Client: Which surface of the target does the binder cover?

Consultant: An exposed β-strand, with the neighboring helix and loops, on an acyl-CoA thioesterase from Alphaproteobacteria. All structures and binding changes here are computed predictions, not measurements.

Client: The target sequence is MATFKVTRKIRFGQTDAAGITYYPRLVEMINDIVEDFFADVVKFSYKEMIVETDYGVPTVNLNVTFKRPAELEDYVDWYLNVTKIGRSSFTVEIEAKVGETDILSAIVTLAYIKGKGAIMKSHPLPTHVKNIMKDYMK

The starting binder is SSFFLVAKPNGNELAGPQDDDGNTVINANLSGLPPEIKQEAVREELEQADPDEQRRLLDAAEDFARAMGSEEELAFLARARARLQ

Here is the predicted structure of the unmutated complex.
């Protein structure tokens, strides 16, 4: 079992006047980590998936538990594991930490779809994508 | 989100529910997707969940559907709950 890890520094534009990360920016980073997983691990970047072909992985449900604030110039370690793999959907668990301090945890359920707008339909996850995701299951 | 705090994600000023440890929890079900896509994902999630997790998932989805006034989603969730029995 593997865990996907990236480290990101909190920058000025992501903070409030007190230097505390503005929480919608943390939520945006959750989405970024999923995007990075697809680009760097699955090798199926959003550009390839959405722009060059006609697929997508829209978020169906997002559950975030906020624990401690992250501050300007903190280095936040982001961890991603897969927890469920369906025919056309999957669930990931994401943890964010600064050193030993828990910043947040998130449970994200995504659908794999083909098409756009009103014509989008659920589509089976490609077998090779599921096989890669299985390596990251906990 | 309509109930986030501007400055601090530590939960003290958020309007959302808290877990047993007092941490603020935000749950969002995205409304921009066709209902059948969301419903299929819920079915797939329920297939992999134990009975306690199934109850929690359905209860949360019903609360959200009621807040949004979605009779179609409530009907789907009632059928999904009935299949688990």
């Amino acid at each position: 079992m593997a865990t996907f890890k990236v480290t990101r520094k909190i920058r000025f534009g992501q903070t409030d006047a007190a230097g505390i990360t503005y929480y919608p920016r943390l939520v945006e980073m959750i989405n970024d980590i999923v995007e990075d997983f697809f680009a760097d691990v699955v090798k199926f970047s959003y550009k390839e998936m959405i722009v060059e072909t006609d697929y997508g992985v829209p978020t169906v449900n997002l559950n975030v538990t906020f624990k401690r604030p992250a501050e300007l110039e903190d280095y936040v370690d982001w961890y991603l594991n897969v927890t469920k793999i369906g025919r056309s959907s999957f669930t990931v668990e994401i943890e964010a930490k600064v050193g030993e301090t828990d910043i947040l945890s998130a449970i994200v359920t995504l659908a794999y779809i083909k098409g756009k707008g009103a014509i989008m339909k659920s589509h089976p996850l490609p077998t090779h994508v599921k096989n890669i995701m299985k390596d990251y299951m906990k | 989100s309509s109930f986030f705090l501007v400055a601090k994600p530590n939960g003290n000023e958020l309007a959302g529910p808290q877990d047993d440890d007092g941490n603020t929890v935000i749950n969002a079900n995205l409304s921009g997707l066709p209902p059948e896509i969301k419903q299929e994902a819920v079915r797939e999630e329920l297939e992999q969940a134990d009975p306690d997790e199934q109850r929690r998932l359905l209860d949360a989805a019903e609360d959200f559907a009621r807040a949004m006034g979605s009779e179609e989603e409530l009907a789907f969730l009632a059928r999904a709950r009935a299949r688990l029995q």

The first round makes binder mutations L14Y, N29Q, L30P and A49S. What do the old residues touch?

Consultant: L14 rests on target Y23 and F66, L30 contacts T59 and hydrogen-bonds to V60's backbone, N29 grazes V60 and N61, and A49 has no steady partner. The modelled interaction gets stronger, so all four stay. Q29 hydrogen-bonds to target N61, and P30 trades the backbone bond for packing against V60. Either may help, but neither is isolated.

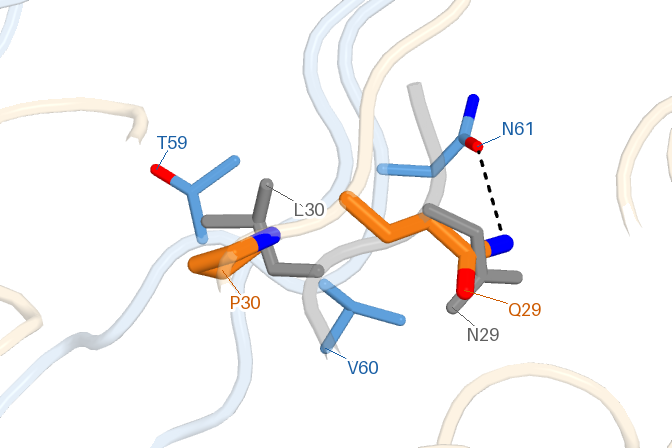
L30P and N29Q beside target T59, V60 and N61, with old side chains gray, new ones orange and target residues blue. Each close-up shows one of several predicted models, with close polar atoms joined by dashes; the text follows the consensus of the predictions, so the two can differ.

Client: Building on that, what about D63S and L74A?

Consultant: Neither helix residue steadily touches the target. The pair is computed to be unfavorable and is dropped. The replacements make no contacts either, so the interface offers no explanation.

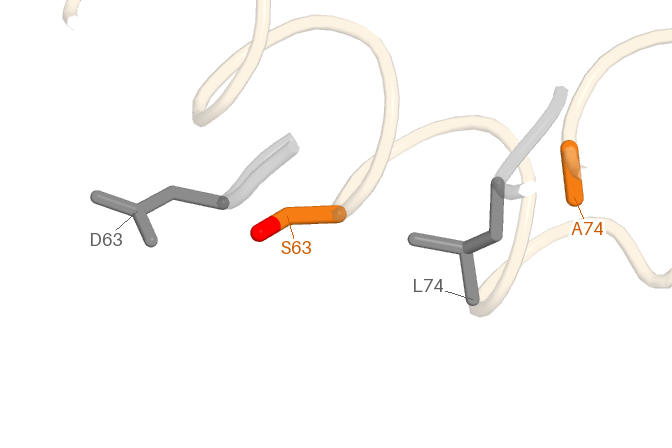
D63S and L74A, with no target residue close enough to draw.

Client: And I26A, P30F and E45Q?

Consultant: I26 lies against target Y23 and F66, P30 against T59 and V60, and E45 salt-bridges K84 and hydrogen-bonds to T109. The modelled interaction weakens. F30 restores the backbone bond, but A26 loses the aromatic contacts and neutral Q45 the salt bridge, which probably costs more.

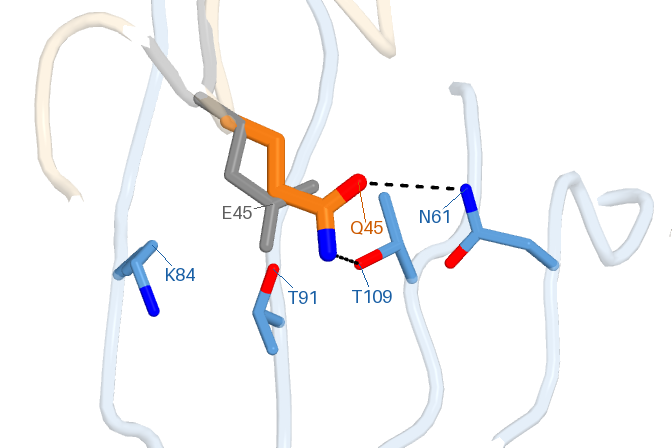
E45Q near target N61, K84, T91 and T109.

Client: What happens with Q48H and S49Q?

Consultant: Q48 contacts target K84 and I85, bonding to the latter's backbone, while S49 brushes K84. The change is computed to be highly unfavorable. No reliable binding arrangement emerges, so the cause is uncertain.

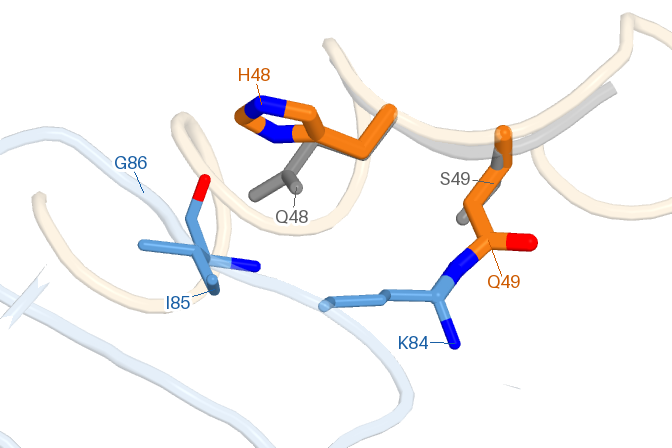
Q48H and S49Q near target K84, I85 and G86.

Client: How about A28G, Q29K and E40N?

Consultant: A28 pairs with target L62's backbone, Q29 bonds to N61, and E40 skims S88 and S122. The modelled interaction gets weaker. Both bonds survive, but K29 stops packing against N61, and binder N27 loses its bond there. Flexible glycine may also loosen the strand.

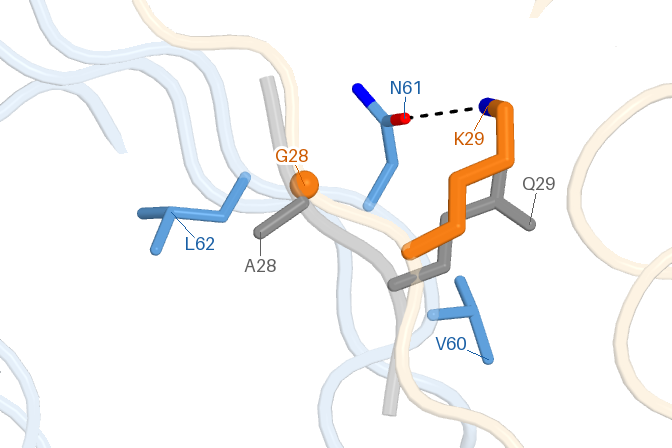
Q29K and A28G beside target V60, N61 and L62.

Client: What do V25I and I37L do?

Consultant: V25 sits against target T65, and I37 against I113, M120 and K121. These mutations are computed to be unfavorable. L37 keeps its partners and adds S122, but I25 only grazes the target strand, suggesting that shape matters even among similar hydrophobic residues.

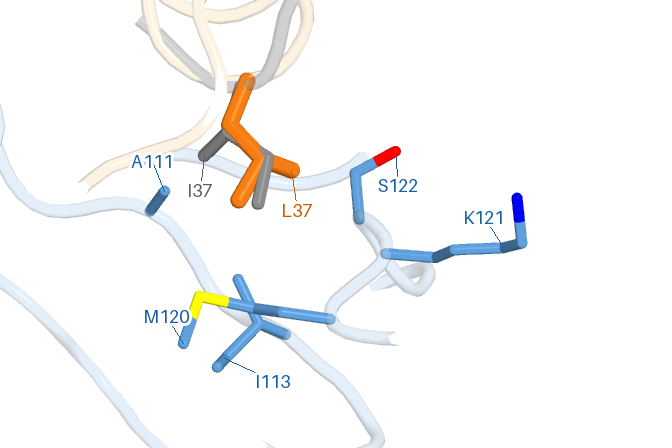
I37L among target A111, I113, M120, K121 and S122.

Client: Next come P9V, N12Y, Q18I and A60I.

Consultant: None of the old residues has a steady target contact. The modelled interaction strengthens, giving a new best design so far. V9 meets target P24, Y12 hydrogen-bonds to N31 and T59, and binder N10 bonds to E28. Extending the interface onto the target helix plausibly helps.

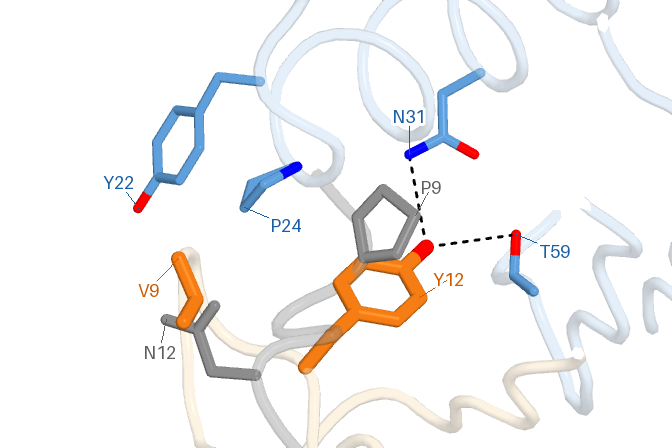
N12Y and P9V near target Y22, P24, N31 and T59, with the old binder overlaid on the new pose.

Client: What about L5E, Y12L, P34S and E45Y?

Consultant: L5 has no partner, Y12 has those new bonds, P34 touches target M120, and E45 holds K84 and T109. The modelled interaction becomes much weaker. L12 shifts to target Y23, S34 leaves M120, and Y45 packs against K84 and T91 without a salt bridge. The losses probably add up.

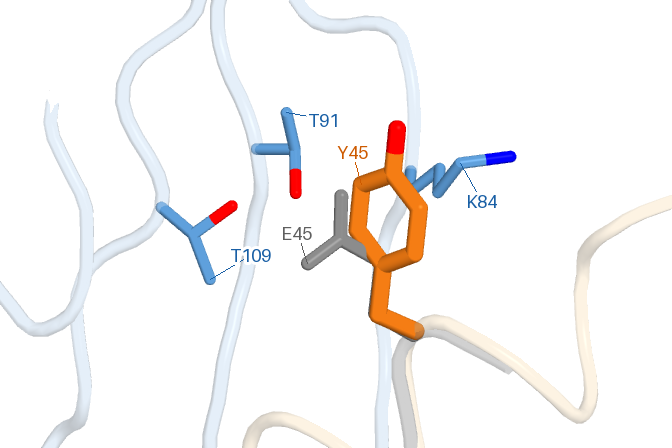
E45Y beside target K84, T91 and T109.

Client: And L5R with V6I?

Consultant: Neither position steadily contacts the target. This pair is computed to be favorable and is carried forward. I6 just brushes target Y23 and binder E45 gains packing against T109, but such small shifts hardly explain the result.

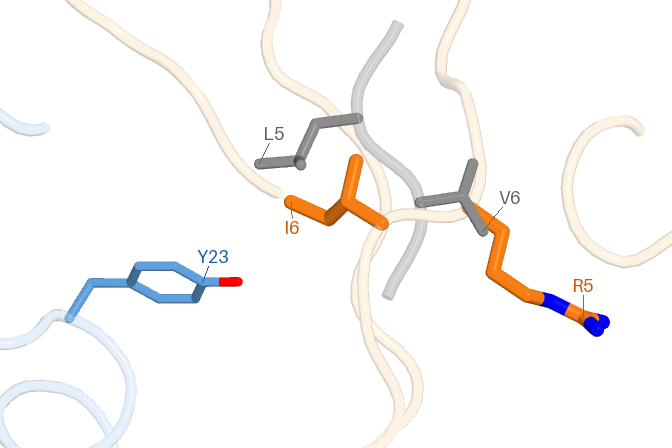
V6I and L5R with target Y23.

Client: How do I26A, A28Q and P34V fare?

Consultant: I26 covers target Y23 and F66, A28 nestles against L62, and P34 meets M120. The modelled interaction is far weaker, with no trustworthy pose. Alanine may leave a gap and glutamine may crowd the strand, though that is conjecture.

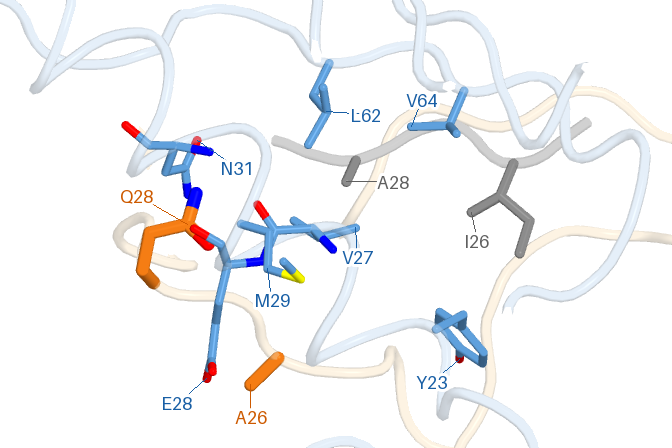
I26A and A28Q overlaid on the earlier pose, near target Y23, V27, L62 and V64.

Client: What of P17M, V42F and F64Y?

Consultant: All three lack steady target contacts. The modelled interaction gets stronger, making this the best design so far. The replacements also lack contacts, but binder I26 gains packing against target V64, and P30 against V60, perhaps through an indirect adjustment. Y12 loses both hydrogen bonds and Q48 its bond to I85, so those look dispensable.

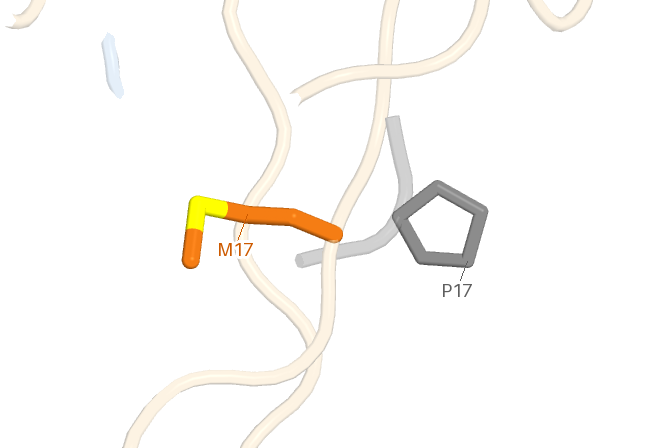
P17M, with no target residue close enough to draw.

Client: Then Y14M, I26E and L33Y?

Consultant: Y14 contacts target Y23 and V27, I26 contacts Y23, V64 and F66, and L33 lies on P58 and V60. The set is computed to be strongly unfavorable. M14 barely reaches Y23, E26 packs only against F66, and Y33 swaps V60 for M120. A charge in that hydrophobic patch is probably costly.

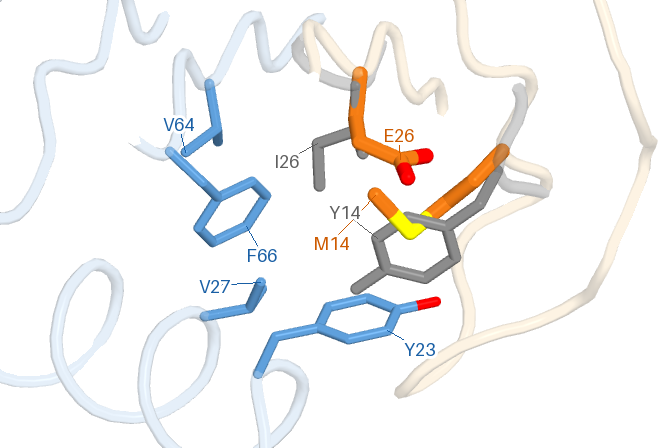
I26E and Y14M near target Y23, V27, V64 and F66.

Client: What if both E44D and E53D are made?

Consultant: E44 hydrogen-bonds to the backbone of target R87, S88 and S89 and to both serine side chains, while E53 salt-bridges K84. The modelled interaction is essentially unchanged, and the glutamates stay. Both aspartates keep those bonds, suggesting the carboxylate matters more than chain length.

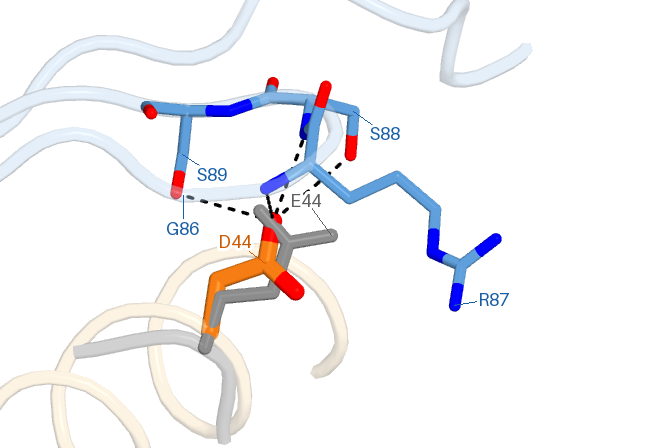
E44D beside target G86, R87, S88 and S89.

Client: How about I6L and N27S?

Consultant: I6 grazes target Y23, and N27 hydrogen-bonds to N61 and N63. Here the modelled interaction weakens. L6 still grazes Y23, but S27 bonds only to N63, probably being too short to bridge both.

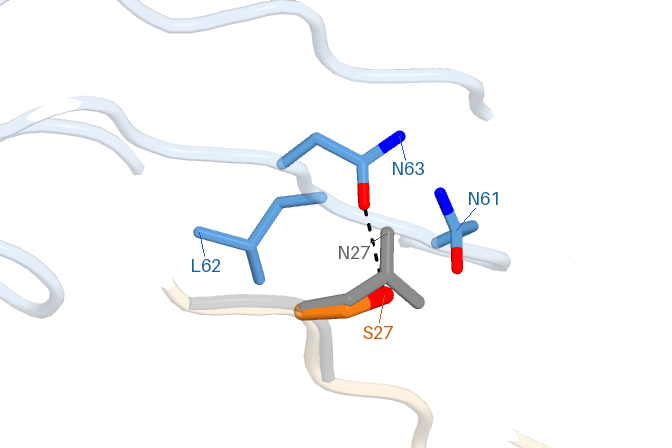
N27S near target N61, L62 and N63.

Client: And I26V, N27T, I37E and E44L?

Consultant: I26 and N27 grip the target strand, I37 covers I113, M120 and K121, and E44 holds the serine loop. The combination is computed to be very unfavorable, and the pose is too uncertain to read. Plausibly, E37 puts charge on a greasy patch, while L44's side chain cannot accept the loop's hydrogen bonds.

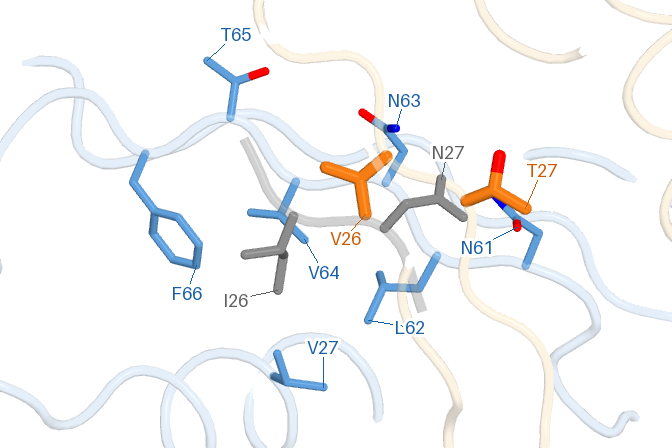
I26V and N27T overlaid on the earlier pose, near target V27 and N61 through F66.

Client: What do N27Y and S49E give?

Consultant: N27 bridges target N61 and N63, and S49 hydrogen-bonds to K84. The modelled interaction gets much weaker. E49 gains a salt bridge with K84, but Y27 merely packs against the asparagines, and binder A41, E45 and Q48 each lose a packing contact. The bulky ring may disturb the fit.

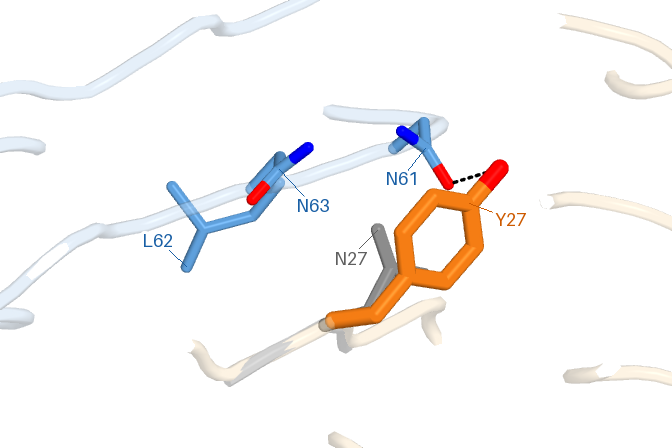
N27Y beside target N61, L62 and N63.

Client: Which design comes out best overall?

Consultant: The one from round eleven, which also carries the mutations of rounds one, seven and nine. Its modelled interaction is far stronger than the starting binder's, and its interface is confidently predicted.

Its sequence is SSFFRIAKVNGYEYAGMIDDDGNTVINAQPSGLPPEIKQEAFREELEQSDPDEQRRLLDIAEDYARAMGSEEELAFLARARARLQ

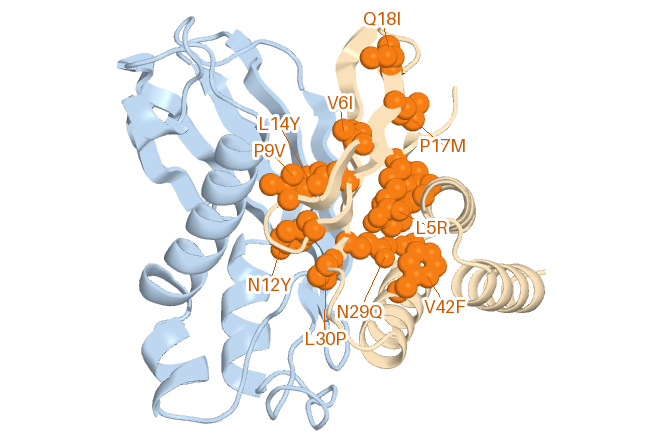
The final complex, target pale blue and binder pale orange, with side chains that differ from the start as orange spheres.

Client: So what does this target want from a binder?

Consultant: The predictions favor a strand pairing through binder positions 24, 26 and 28 with target F66, V64 and L62. They favor isoleucine at 26 against the hydrophobic patch, alanine at 28, and amides at 27 and 29 facing target N61 and, for 27, N63. Binder V9, Y12 and Y14 widen the contact, while P30, L33, P34 and I37 cover the nonpolar surface around target V60 and M120. A carboxylate at 44 suits the serine loop, and acidic residues at 45 and 53 suit target K84.

Since mutations always came in groups, the cautions are inferences: avoid shrinking or charging position 26, losing the bridging amide at 27, putting charge at 37, or removing the acids at 44 and 45.